Target, a YCII-related domain-containing protein from the Bacteroidota/Chlorobiota group: MKKYVLVLLKTGSVTNLGKTATDSLFAGHMTNINRLAENGKLVVAGPFFKNDKYRGIFILNATTIEEGKQLVETDPAIKANLLEAEMLLWYGSAALSETLEIHKRIEKKSH

Starting binder, an antibody Fv: VH: QVQLVQSGAEVKKPGSSVKVSCKASGYTFSNSVIEWVRQAPGQGLEWMGIIIPSYDITDYNQRFKGRVTITADESTSTAYMELSSLRSEDTAVYYCARVPISKPGVLKLWGQGTLVTVSS VL: DIVMTQTPLSLSVTPGQPASISCRSSQSLLDDNGKNRLHWYLQKPGQSPQLLIYEASNRASGVPDRFSGSGSGTDFTLKISRVEAEDVGVYYCMQDGGDPPTFGQGTKLEIK

The site centers on a target loop, Ser13 to Gly18, and the following helix, including Lys19, Thr20, Ala21, Ser24 and Leu25. Helical residues Pro76, Lys79 and Ala80 lie alongside. Binder residues are marked HC (heavy chain) or LC (light chain), target residues are unmarked, and numbering is sequential along each chain. All structures and binding effects here are computed and would need experiments to confirm them. Each step is compared with the baseline, the best design so far.

Step 1. LC Arg37 in CDR-L1 hydrogen-bonds to the backbone of Asn16 and Leu17, and LC Gly98 in CDR-L3 grazes Lys19 and Thr20. What consequence does LC R37E + LC G98E have for binding?

Result: Predicted binding becomes much weaker, and no reliable pose emerges. Glutamate cannot donate arginine's hydrogen bonds, though crowding at LC 98 may also contribute.

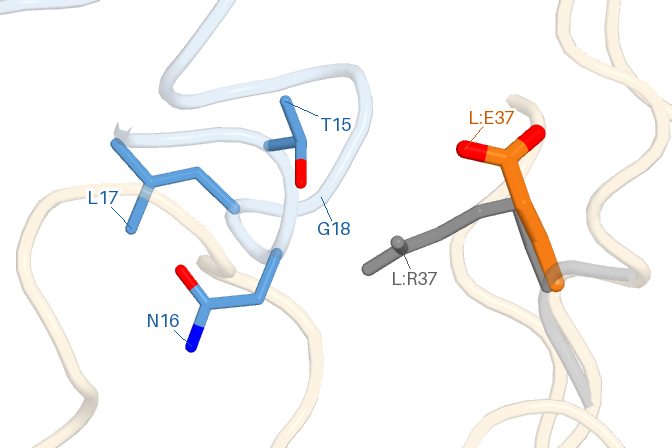
LC R37E, overlaid on the baseline pose near Thr15 to Gly18, with the old side chain gray, the new one orange and target residues blue. Only one of the repeated predictions is pictured each time, with dashes for its possible hydrogen bonds; a bond that most other predictions lack is treated as absent in the text.

Step 2. HC Ile52 in CDR-H2 rests against Ala21 and Leu25, and LC Lys35 in CDR-L1 hydrogen-bonds to Thr15. Does the HC I52G + LC K35N variant gain or lose affinity?

Result: It is predicted to lose a great deal, and its placement is uncertain. Glycine probably uncovers a hydrophobic patch, while asparagine may fall short of Thr15.

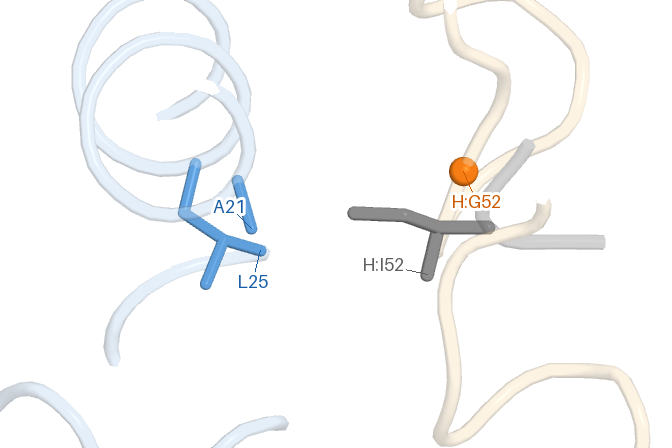
HC I52G beside Ala21 and Leu25.

Step 3. In CDR-H3, HC Ser102 brushes Val14 and HC Lys103 brushes Asn16. How would a version differing only by HC S102T + HC K103E compare?

Result: Computed affinity is roughly unchanged, and the baseline stays. Both new residues skim Val14, while HC Ile101 loses its packing there. These peripheral positions seem tolerant, even of a charge reversal.

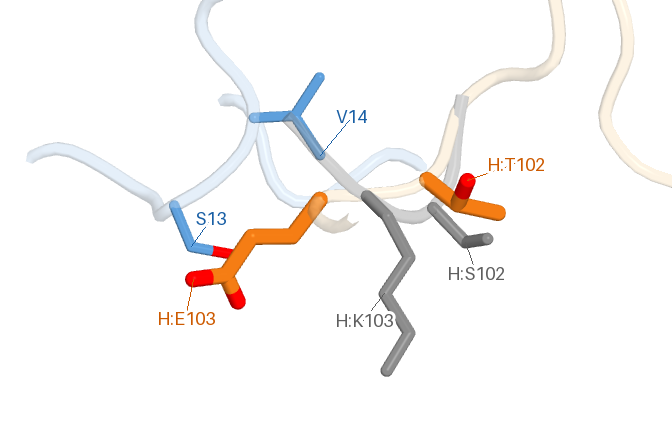
HC S102T + HC K103E beside Ser13 and Val14.

Step 4. HC Ile57 in CDR-H2 lies against Ser24 and Leu25, and LC Arg37 bonds to the target loop's backbone. Would HC I57L + LC R37N help or hurt?

Result: It is predicted to hurt badly, leaving no dependable pose. Asparagine can donate hydrogen bonds but probably lacks the reach, and the leucine's effect cannot be separated out.

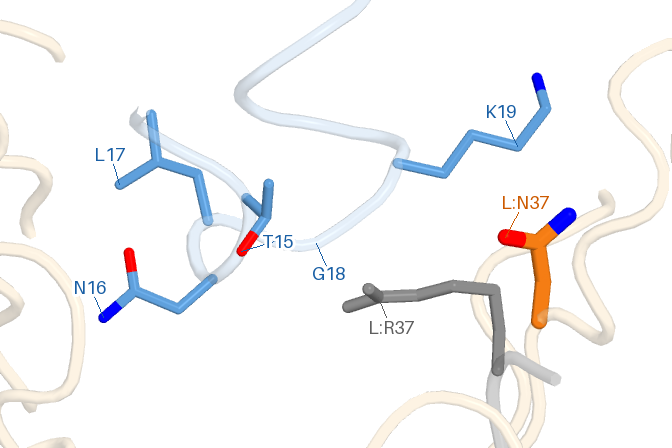
LC R37N beside Thr15 to Lys19.

Step 5. HC Pro104 in CDR-H3 lightly contacts Ser13 and Asn16, and LC Gly98 sits at the edge of Lys19 and Thr20. If HC P104T + LC G98D were made, would binding suffer?

Result: Yes, modelled binding suffers severely, with no trustworthy pose. Such faint contacts do not explain the loss, but proline and glycine may maintain the shapes of their loops.

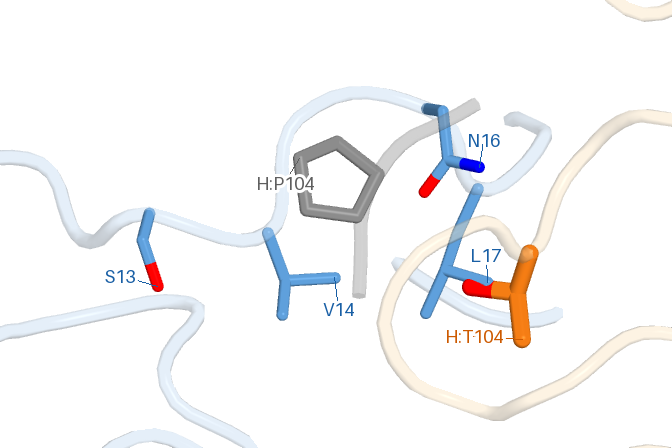
HC P104T, overlaid on the baseline pose near Ser13, Val14, Asn16 and Leu17.

Step 6. HC Asp59 in CDR-H2 presses against Thr20, and LC Glu55 in CDR-L2 grazes Thr15 and Asn16. What does HC D59S + LC E55T do to binding?

Result: Predicted binding becomes stronger, and both substitutions enter the baseline. HC Ser59 only brushes Thr20 and Ser24, LC Thr55 brushes Asn16, and LC Lys35 gains packing against Asn16. The contacts explain little, although removing two carboxylates may lower the cost of shedding water on binding.

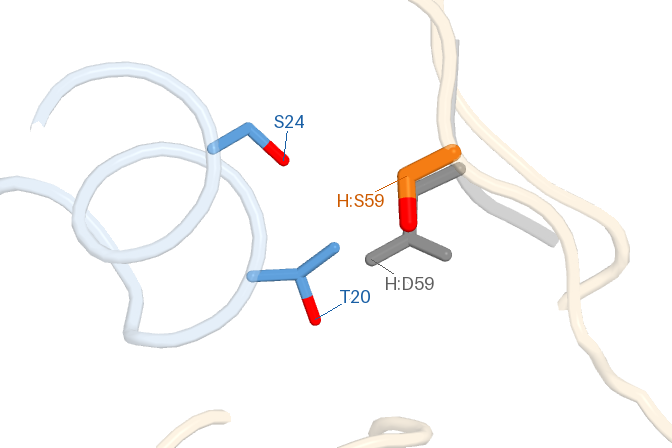
HC D59S beside Thr20 and Ser24.

Step 7. LC Asn33 in CDR-L1 rests on Thr15 and bonds to its backbone, while LC Arg37 now bonds to Asn16's backbone and side chain. Does LC N33V + LC R37K gain or lose affinity?

Result: Neither; computed affinity is about the same, and the baseline stays. LC Val33 retains the Thr15 packing, and LC Lys37 bonds to the backbone of Thr15 and Leu17, though LC Lys35 loses its packing. Lysine, another long, positive donor, apparently can stand in for arginine.

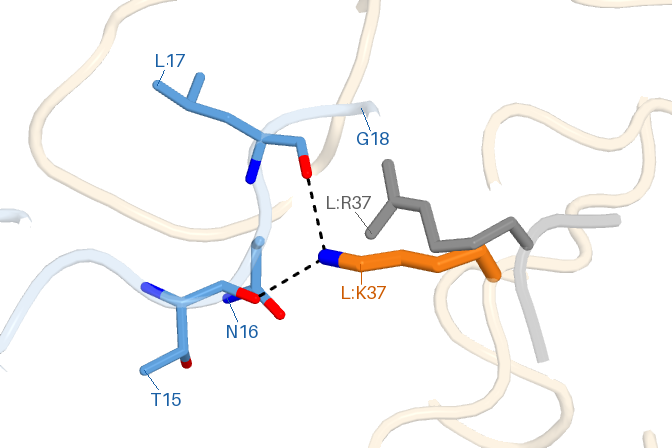
LC R37K beside Thr15 to Gly18.

Step 8. HC Ile52 covers Ala21 and Leu25, and LC Arg37 holds Asn16. Imagine a version differing only by HC I52M + LC R37Q. How would its affinity compare?

Result: Expected affinity is far lower. HC Met52 keeps both contacts, but LC Gln37 merely skims Asn16 to Gly18. LC Lys35 loses its packing, and HC Tyr55 its bond to Ala80's backbone. The loosened hold on the loop is the likelier cause.

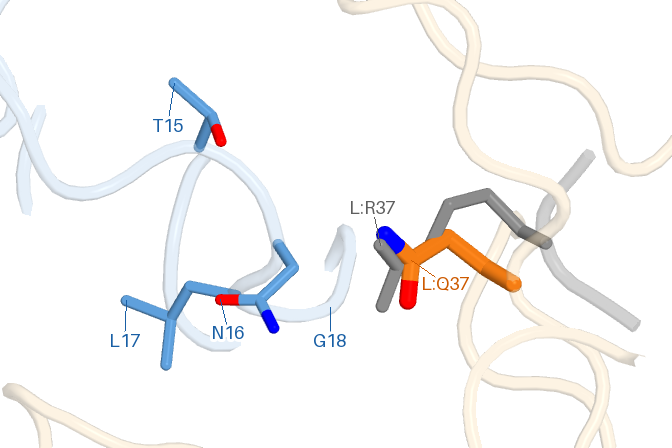
LC R37Q beside Thr15 to Gly18.

Step 9. In CDR-H2, HC Ile50 sits against Thr20 and Ala21, and HC Ser59 scarcely reaches Thr20 and Ser24. Would HC I50L + HC S59R help or hurt?

Result: It is predicted to help, and both substitutions join the baseline. HC Leu50 keeps the same partners, while HC Arg59 lies along Thr20 and hydrogen-bonds to Ser24. LC Asp99 gains packing against Thr20, and LC Lys35 loses it against Asn16. Arginine's reach plausibly improves coverage of the helix, though leucine may share the credit.

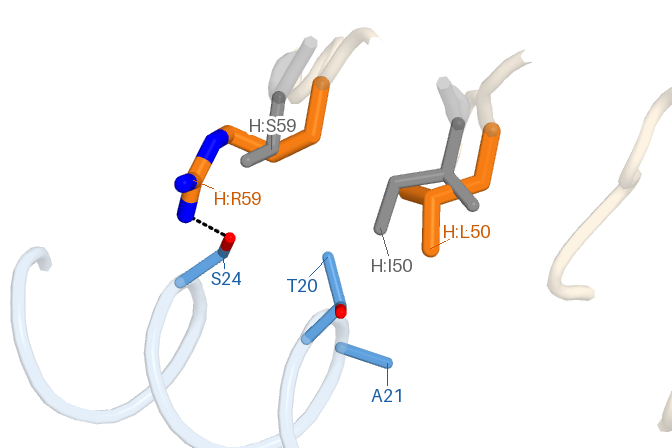
HC I50L + HC S59R beside Thr20, Ala21 and Ser24.

Step 10. HC Arg59 engages Thr20 and Ser24, while LC Asp96 in CDR-L3 rests on Gly18 and shares a backbone-to-backbone hydrogen bond with Lys19. Would binding suffer with HC R59D + LC D96P?

Result: Yes, predicted binding suffers greatly, and the pose is unresolved. Aspartate likely forfeits the Ser24 bond, while proline, rigid and lacking an amide hydrogen, may disrupt the backbone pairing.

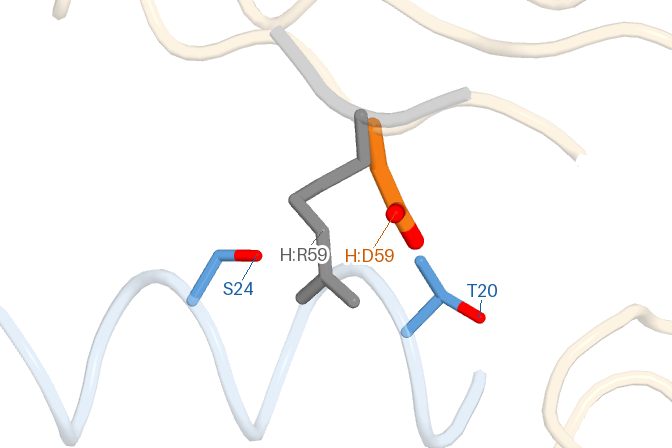
HC R59D, overlaid on the baseline pose near Thr20 and Ser24.

Step 11. HC Tyr55 in CDR-H2 nestles among Leu25, Pro76, Lys79 and Ala80, bonding to Ala80's backbone. HC Arg59 meets Thr20 and Ser24. What consequence does HC Y55Q + HC R59T have?

Result: Computed binding becomes weaker. HC Thr59 preserves arginine's contacts, but HC Gln55 retains only Pro76 and Lys79. HC Ile57 picks up Pro76, while packing elsewhere against Thr15, Leu17 and Ala21 thins. Losing the tyrosine probably matters more.

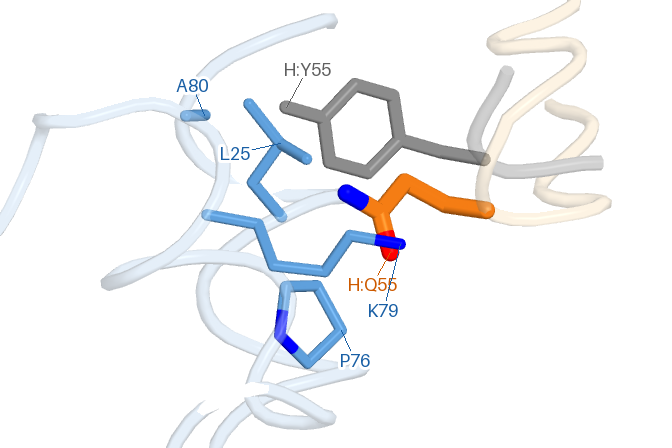
HC Y55Q beside Leu25, Pro76, Lys79 and Ala80.

Step 12. HC Tyr55 bridges Leu25 and the Ala80 region, and LC Arg37 bonds to the backbone of Asn16 and Leu17. Does HC Y55I + LC R37W gain or lose affinity?

Result: Predicted affinity falls sharply, with no credible pose. Isoleucine lacks tyrosine's hydroxyl, and bulky, neutral tryptophan probably fits poorly against the loop.

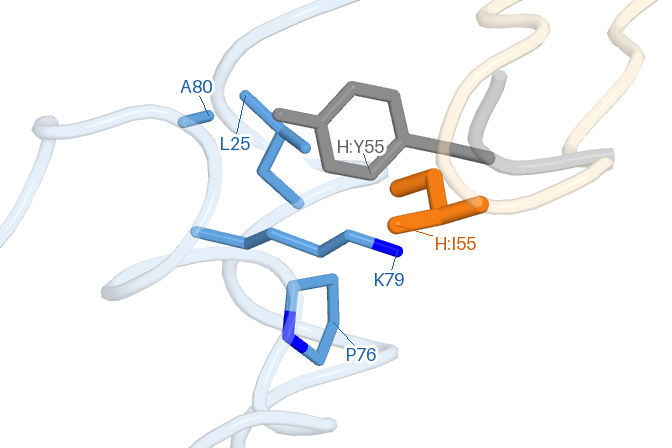
HC Y55I beside Leu25, Pro76, Lys79 and Ala80.

Step 13. HC Leu50 contacts Thr20 and Ala21, and HC Ile101 in CDR-H3 tucks against Val14, Leu17 and Ala80. How would a version carrying HC L50N + HC I101V compare?

Result: Modelled affinity is far lower. HC Asn50 bonds to Ser24, and HC Val101 keeps only Ala80. The pose shifts, adding contacts with Asp23, Ser24 and Thr74 but pulling HC Ile52 off Ala21 and HC Tyr55 off Leu25 and Lys79. The new contacts apparently cannot repay the lost hydrophobic packing.

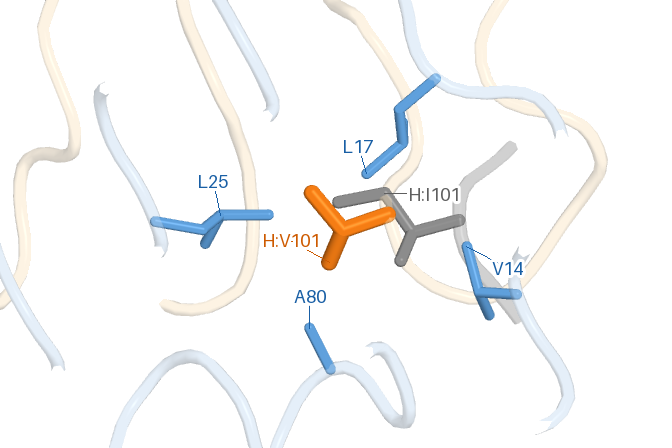
HC I101V beside Val14, Leu17, Leu25 and Ala80.

Step 14. HC Leu50 covers Thr20 and Ala21, and HC Ser54, also in CDR-H2, grazes Lys79. Would HC L50E + HC S54R help or hurt?

Result: It is expected to hurt greatly, and no pose is convincing. Glutamate may bury a charge against Ala21, while arginine may repel Lys79.

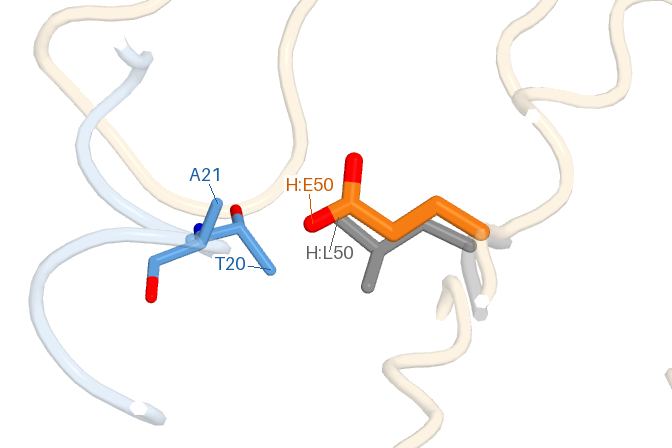
HC L50E, overlaid on the baseline pose near Thr20 and Ala21.

Step 15. LC Arg37 holds the backbone of Asn16 and Leu17, while LC Asp99 in CDR-L3 rests against Thr20 and hydrogen-bonds to it. If LC R37Q + LC D99A were made, would binding suffer?

Result: Yes, predicted binding suffers. LC Gln37 only brushes Lys19, and LC Ala99 has no lasting contact. HC Val33 gains Ala21 and LC Asp96 adds contacts with Lys19, but HC Arg59 loses Thr20 and LC Lys35 loses Thr15. Giving up hydrogen bonds to both the loop and Thr20 probably outweighs the gains.

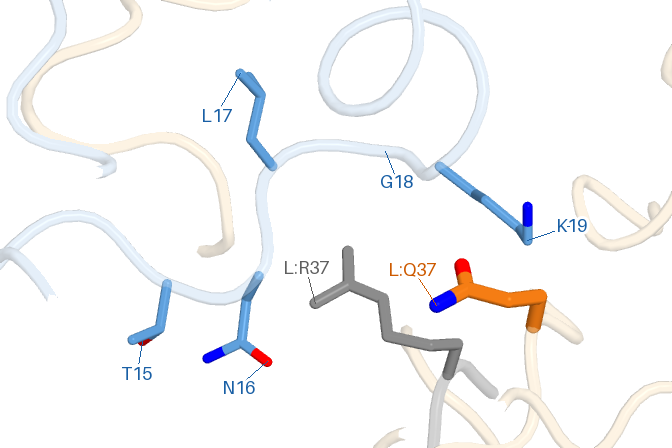
LC R37Q beside Thr15 to Lys19.

The best design comes from step 9 and carries HC I50L + HC D59R + LC E55T: VH: QVQLVQSGAEVKKPGSSVKVSCKASGYTFSNSVIEWVRQAPGQGLEWMGLIIPSYDITRYNQRFKGRVTITADESTSTAYMELSSLRSEDTAVYYCARVPISKPGVLKLWGQGTLVTVSS VL: DIVMTQTPLSLSVTPGQPASISCRSSQSLLDDNGKNRLHWYLQKPGQSPQLLIYTASNRASGVPDRFSGSGSGTDFTLKISRVEAEDVGVYYCMQDGGDPPTFGQGTKLEIK

It is predicted to bind far better than the starting antibody, with moderate confidence in the modelled interface.

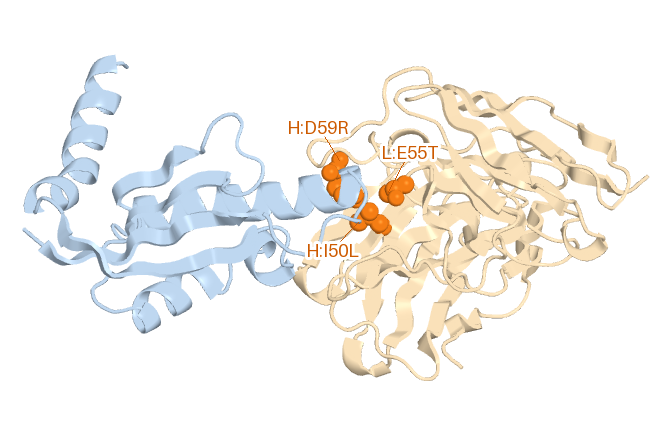
The whole final complex, with the target pale blue, the binder pale orange and the side chains of HC I50L + HC D59R + LC E55T as orange spheres.

Against this target, the predictions favor hydrophobic side chains at HC 50, 52 and 57 along the Thr20 to Leu25 helix, tyrosine at HC 55 reaching Ala80, and isoleucine at HC 101 against Val14, Leu17 and Ala80. The target loop's backbone appears to need a long, positive donor, arginine or lysine, at LC 37, while LC Asp96 and LC Asp99 hold Gly18 to Thr20. The best combination also replaces two acids, with arginine at HC 59 reaching Ser24 and threonine at LC 55.

The predictions argue against neutral or acidic residues at LC 37, polar ones at HC 50, acids in place of LC Gly98, proline at LC 96, and smaller side chains at HC 52, 55 or 101. Because every step pairs two substitutions, each single-position preference remains an inference.